# A minibinder on the strand edge of a YbgC/FadM thioesterase

The starting design was an 81-residue minibinder that laid its fifth strand alongside a strand of its target, a YbgC/FadM family acyl-CoA thioesterase from Bacillales. All structures and binding outcomes described here were computed, and none was measured.

Target sequence: MKENEAATGQEWFTQTLRVRYQETDQMGVVYHANYLTWLEIARTEYIRSKGFTYKTIEDLGLMLPVVGAELKYISPARYDDEITLAARIVEQSPVKLEFGYEVRRQEQLLVTGTTRHVWVNLSWKPVRINREAPDLYRWLQGG

Starting binder sequence: GSNLKLDFVKQEDGSYDSRYEDSLGNIYKTVIRRLSDKFWRYVVVMFKNGYGVYLKVVFVGSLEQAIEEADDVVEELVRQQ

Modelled complex:
């Protein structure tokens, strides 16, 4: 049990992006709410790195709505910064999924965050994905 | 369960808004909005020196739950200062 911590200690998936003018206020500072869009990008690409997309998940009759998010802003990102956006799964079970995130400028940590999600079917009813989509569940745990 | 009780004011658009200021001058804004018959959302934002430093968004099943949880979130943030 202890030696299989992969479900809670998954490797970071990272990507870079350049902060756009439209993402900033008049002082060139990224709006605090804009980070939620960046976290969505990060988790979308994380899922893609596992061989799935939100489209393919939907084709299985599943959705993964966000039920909570928490962000801590340590230092601001500014217009034209090149940032590193990192995501990983920090907790999962047959019914829920939690992502952790880091936003960095080079080595400097700017923002940390988490998002919490639950698995539902297209009728918005909770499901257990170990039963509904066992291949997806297995791949998210380790694959 | 918190000792801190936020003062919510119902807005014309139906949201419940609260603004709290702690002894250090930090500002905590909370907005609760009904999304459907069964879903409510609360958002807590903390500002320090005019800059947003913390955001939490949570979907819950009732206004009462949103208020109780928002009280707890703000109390914990204040205590951490």
């Amino acid at each position: 049990m202890k030696e299989n911590e992969a479900a809670t200690g998954q490797e970071w998936f990272t990507q870079t992006l350049r902060v756009r003018y439209q993402e900033t206020d008049q002082m060139g500072v990224v709006y605090h709410a804009n980070y939620l869009t960046w976290l969505e990008i990060a988790r979308t690409e994380y899922i893609r790195s596992k061989g799935f997309t939100y489209k393919t998940i939907e084709d299985l009759g599943l959705m993964l709505p966000v039920v909570g998010a928490e962000l801590k802003y340590i230092s601001p990102a500014r217009y034209d910064d090149e940032i590193t956006l990192a995501a990983r799964i920090v907790e999962q079970s047959p019914v829920k999924l939690e992502f952790g995130y880091e936003v960095r400028r080079q080595e400097q940590l700017l923002v940390t965050g988490t998002t919490r999600h639950v698995w539902v079917n297209l009728s918005w009813k909770p499901v257990r994905i170990n039963r509904e989509a066992p291949d997806l569940y297995r791949w998210l745990q380790g694959g | 369960g918190s000792n801190l009780k936020l003062d919510f004011v119902k807005q014309e658009d139906g949201s419940y808004d609260s603004r709290y200021e702690d002894s250090l001058g930090n500002i905590y804004k909370t907005v609760i909005r009904r999304l459907s018959d069964k879903f409510w959302r609360y958002v807590v934002v903390m500002f320090k020196n005019g800059y947003g430093v913390y955001l939490k968004v949570v979907f819950v099943g009732s206004l009462e739950q949103a208020i109780e949880e928002a009280d707890d979130v703000v109390e914990e943030l204040v205590r951490q200062q």

Backbone hydrogen bonds paired binder Val53, Leu55, Val57 and Phe59 with target Tyr73, Leu71, Ala69 and Val67, respectively. On one face of the paired strands, binder Leu55 rested against target Tyr73, and binder Phe59 against target Val67. On the other, binder Tyr54 and Lys56 met target Glu70, with the tyrosine also reaching target Lys72. Each variant made a single change to the best design so far.

## The middle of the paired strands

With p.Tyr54Gln in the binder, the complex was predicted to form far less readily. The tyrosine had hydrogen-bonded to target Glu70 and lain against both Glu70 and Lys72, whereas the glutamine variant could not be placed reliably on the target. Glutamine can also form hydrogen bonds, so the loss of the ring's reach and broad surface was a plausible cause. Tyrosine was kept.

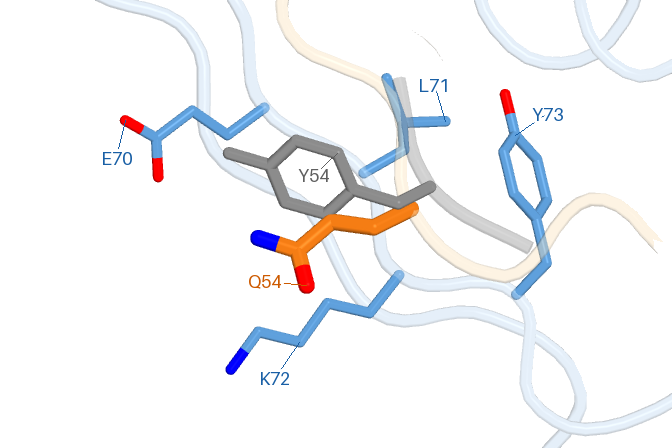
The p.Tyr54Gln change, with the old side chain in gray, the new one in orange, and target Glu70, Leu71, Lys72 and Tyr73 in blue. Only one of the repeated predictions is pictured each time, with dashes for its possible hydrogen bonds; the discussion ignores those that don't recur across predictions.

Benchmarked against the starting design, the p.Lys56Ala variant ranked about equally for predicted binding. The lysine had leaned on target Glu70, while alanine only grazed Ala69 and Glu70. Despite the opposite charges, the lysine contact appeared to contribute little. The change was not carried forward.

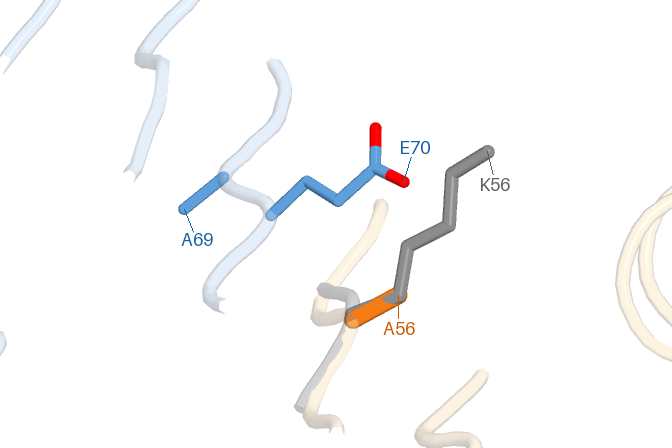
The p.Lys56Ala change beside target Ala69 and Glu70.

Within the binder, p.Leu55Met greatly increased the modelled affinity. Both residues made the backbone hydrogen bond to target Leu71 and touched Tyr73, but methionine also reached the target's helical residues His32 and Leu36. Its longer, unbranched side chain probably filled space between strand and helix that leucine could not. This variant became the best design so far.

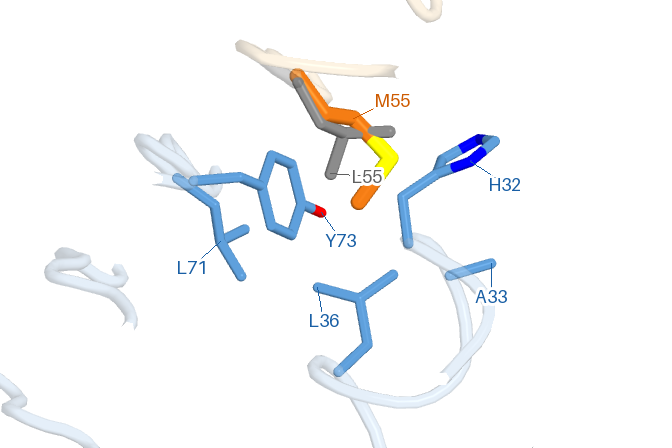
The p.Leu55Met change among target His32, Ala33, Leu36, Leu71 and Tyr73.

Made in the Met55 design, p.Tyr54Gln was expected to leave the binder far less tightly bound. Glutamine stayed against target Lys72 but lost both the hydrogen bond and the packing with Glu70. This suggested that the tyrosine's hold on Glu70 mattered even with better packing next door. The change was rejected.

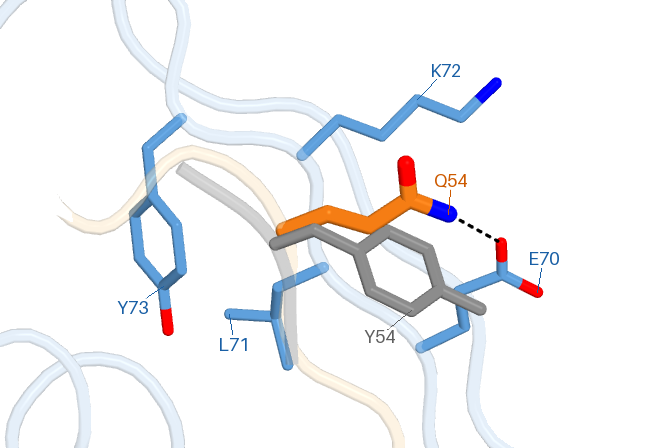
The p.Tyr54Gln change opposite target Glu70, Leu71, Lys72 and Tyr73.

## Around target His32

The p.Val45Phe change seemed roughly neutral for computed binding. Valine, on the binder's fourth strand, had only brushed target His32, and phenylalanine found no lasting contact with the target. The extra bulk added no interface, and valine was retained.

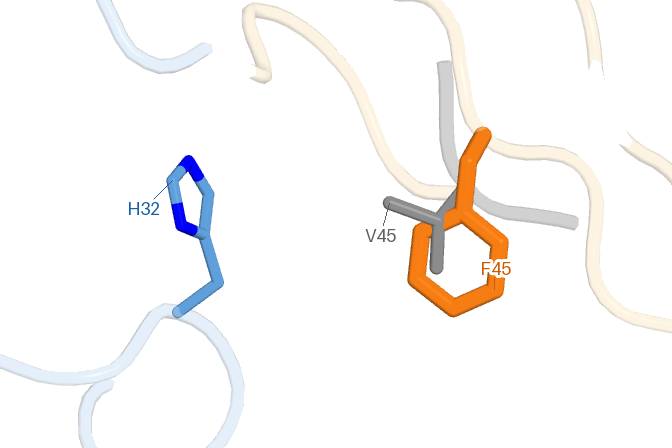
The p.Val45Phe change near target His32.

When the binder underwent p.Gly52Glu, its complex was predicted to form about as readily as before. Glycine, early in the fifth strand, had scarcely met target Tyr73. Glutamate lay against Tyr73 and His32 and hydrogen-bonded to the histidine, while binder Val57 gained packing against target Ala69. The cost of partly burying a charge may have cancelled these gains, and the change was set aside.

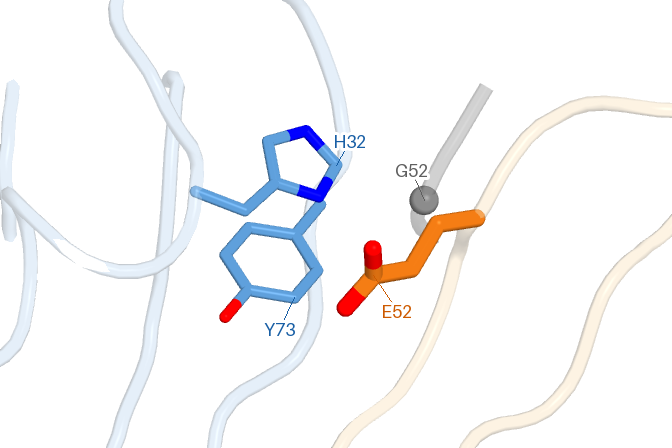
The p.Gly52Glu change beside target His32 and Tyr73.

Compared with the best design so far, the p.Val45Thr variant ranked about level for modelled binding. Threonine, similar to valine in shape but polar, did not maintain the faint contact with target His32. Since neither bulk nor polarity had mattered much, this position appeared peripheral in that design. Valine stayed.

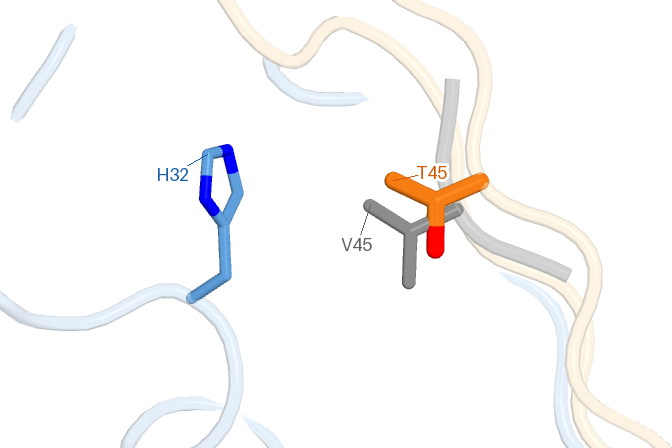
The p.Val45Thr change near target His32.

## Opposite target Val67, and out on the binder helix

The p.Phe59Ile change increased the binder's predicted affinity. Isoleucine, like phenylalanine, made a backbone hydrogen bond to target Val67 and sat against that residue, so the contacts did not explain the gain. Beta-branched side chains favor extended backbones, and isoleucine may have steadied this end of the strand or fitted the valine more neatly. It joined Met55 in the best design so far.

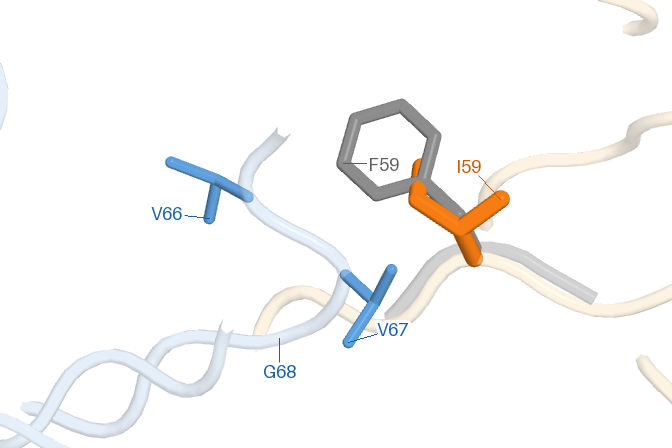
The p.Phe59Ile change opposite target Val66, Val67 and Gly68.

The p.Gln80Glu variant was expected to bind about as tightly as the best design so far. The position lay on the binder's helix, where neither residue engaged the target consistently. A new charge there apparently had little to act on, and it was not adopted.

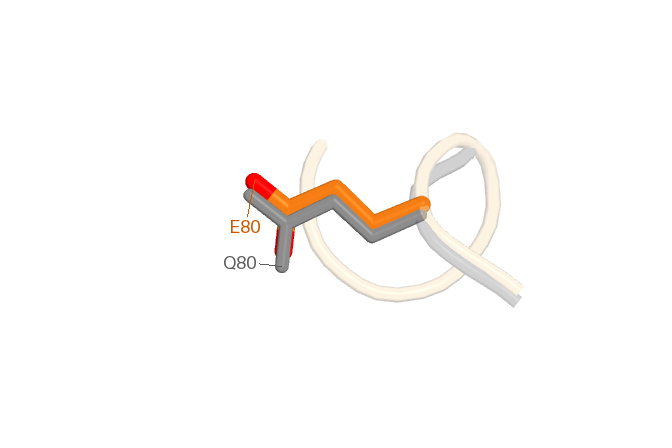
The p.Gln80Glu change, with no target residue close enough to be drawn.

## Beside target Tyr73 and Glu70

In the predictions, p.Gly52Ala seemed to help binding. Where glycine had only skimmed target Tyr73, alanine settled against both His32 and Tyr73, and binder Tyr51 gained contact with target Met27. A methyl group probably filled a small gap without the burial cost of glutamate. Ala52 was carried forward with Met55 and Ile59.

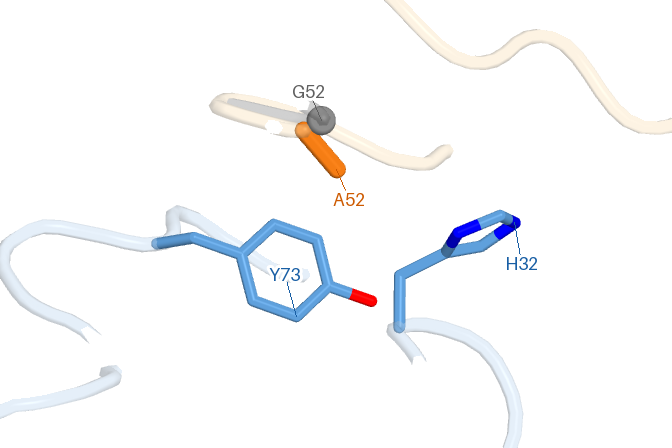
The p.Gly52Ala change beside target His32 and Tyr73.

With p.Ala52Trp, the complex was computed to form less readily. Tryptophan kept alanine's contacts and extended to target Val29 and Tyr31, while binder Tyr54 and Lys56 gained packing against target Lys72 and Glu70, respectively. However, binder Val45 and Phe47, which both rested on target His32 in the alanine design, lost that contact. The large ring may have wedged the fourth strand away from the target's helix. Alanine was kept.

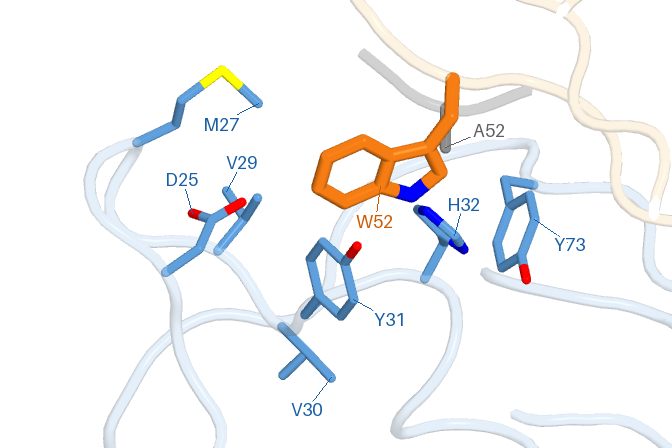
The p.Ala52Trp change with nearby target residues, including Val29, Tyr31, His32 and Tyr73.

Set against the best design so far, the p.Lys56Glu variant ranked far lower for predicted binding. Lysine by then made only glancing contact with target Ala69 and Glu70, yet its replacement left no dependable bound arrangement. Because alanine had been tolerated earlier, repulsion from target Glu70 was a likelier cause than the loss of lysine itself. The change was discarded.

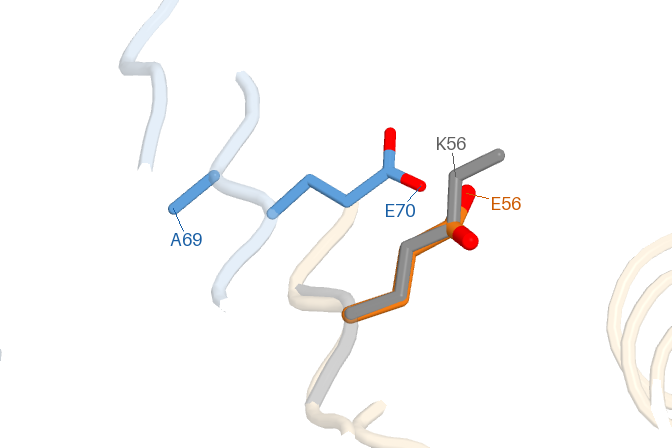
The p.Lys56Glu variant laid onto the earlier design's pose, beside target Ala69 and Glu70.

## The rim near target His32 and Met27

Within the binder's fourth strand, p.Phe47Trp did not appreciably alter the modelled affinity. Either aromatic ring lay against target His32, and the larger one found no further partner. Phenylalanine was retained.

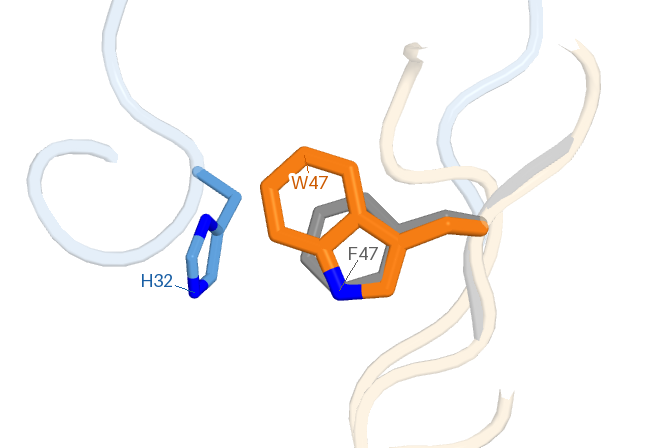
The p.Phe47Trp change beside target His32.

Taken alone, p.Gly50Leu was predicted to leave binding about as tight as in the best design so far. Both residues, in a binder loop, merely brushed target Met27. The added hydrophobic side chain apparently found nothing to fill, and glycine stayed.

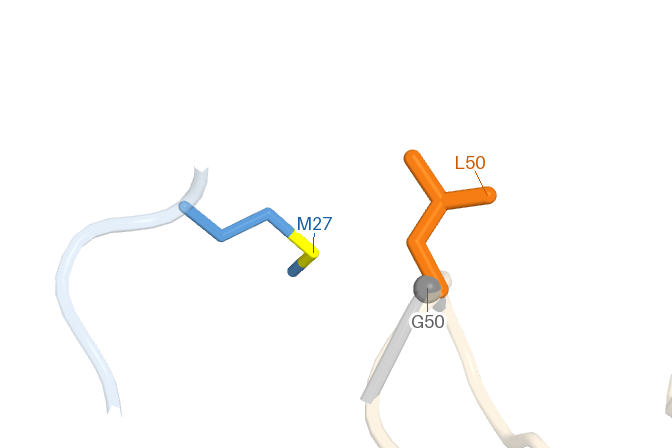
The p.Gly50Leu change near target Met27.

The p.Tyr51Gly change seemed close to neutral for computed binding. Tyrosine, at the start of the fifth strand, had covered the target's loop residues Met27 and Val29, whereas glycine held no stable contact. The contacts did not account for this tolerance, though exposed packing at a rim may be worth little. The change was not kept.

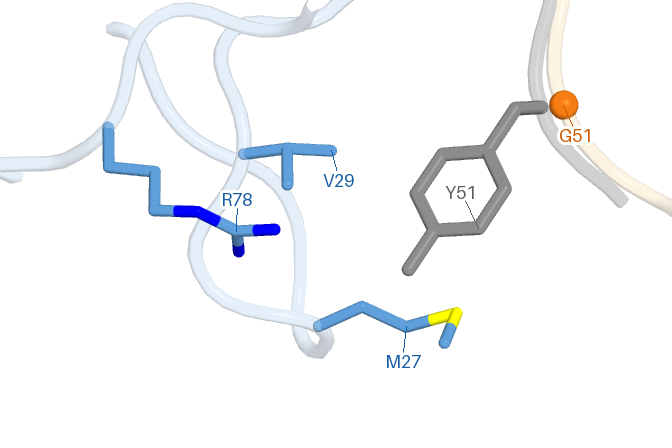
The p.Tyr51Gly change near target Met27, Val29 and Arg78.

After p.Phe47Leu, the complex was expected to form about as readily. Leucine gave up the ring's contact with target His32 and established no other. That contact therefore seemed dispensable, and its loss alone was unlikely to explain the result with Trp52 in the binder. Phenylalanine remained.

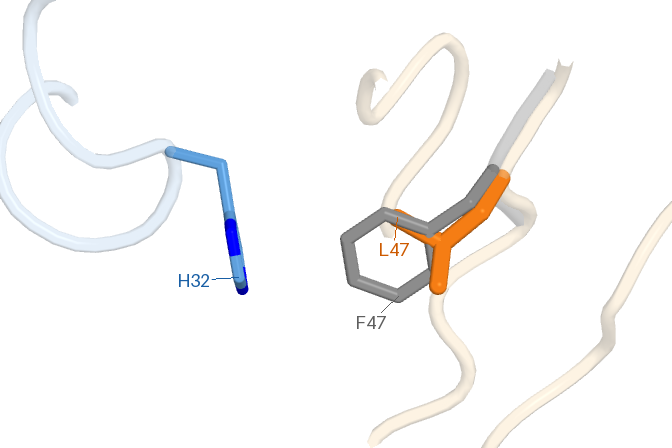
The p.Phe47Leu change near target His32.

## The backbone at target Val67

Benchmarked against the best design so far, the p.Ile59Pro variant ranked far lower for modelled binding. Proline still touched target Val67, but the backbone hydrogen bond disappeared, as did the contact between binder Tyr51 and target Met27. Proline lacks an amide hydrogen and fits poorly into a regular strand, so it probably disrupted the pairing at this end. Isoleucine was kept.

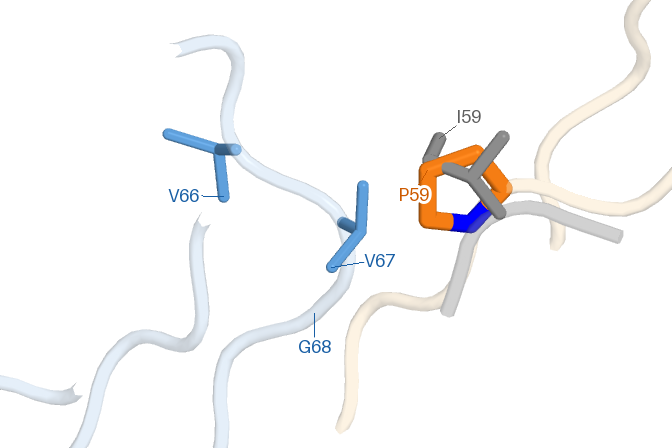
The p.Ile59Pro change opposite target Val66, Val67 and Gly68.

## The interface as a whole

The best design overall combined p.Gly52Ala, p.Leu55Met and p.Phe59Ile. It ranked far above the starting design for predicted binding, and its interface was modelled with confidence.

Final binder sequence: GSNLKLDFVKQEDGSYDSRYEDSLGNIYKTVIRRLSDKFWRYVVVMFKNGYAVYMKVVIVGSLEQAIEEADDVVEELVRQQ

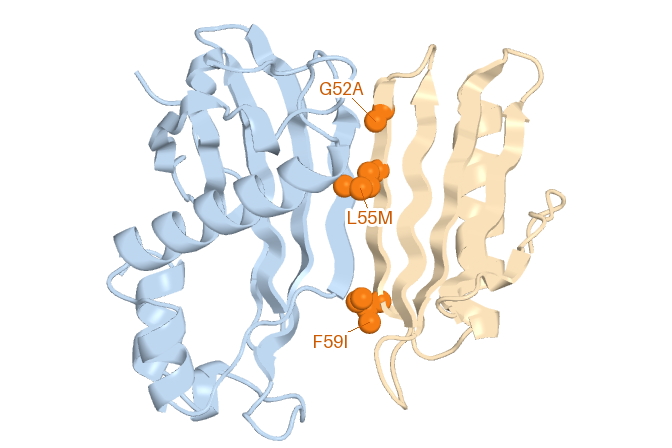
The whole final complex, with the target in pale blue, the binder in pale orange, and the side chains that differ from the start as orange spheres.

The predictions favored a binder whose positions 53, 55, 57 and 59 paired through the backbone with the target strand from Tyr73 to Val67. Along that binder strand, they favored a small nonpolar alanine at 52 against target His32 and Tyr73, a tyrosine at 54 holding target Glu70, a long, flexible methionine at 55 reaching target His32 and Leu36, and a beta-branched isoleucine at 59 beside target Val67. Binder positions 45, 47, 50, 51 and 80 were largely indifferent to the changes tried, and added contacts did not always improve predicted binding. The predictions argued against a bulky ring at 52, glutamine in place of the tyrosine at 54, a negative charge at 56 facing target Glu70, and a strand-breaking proline at 59.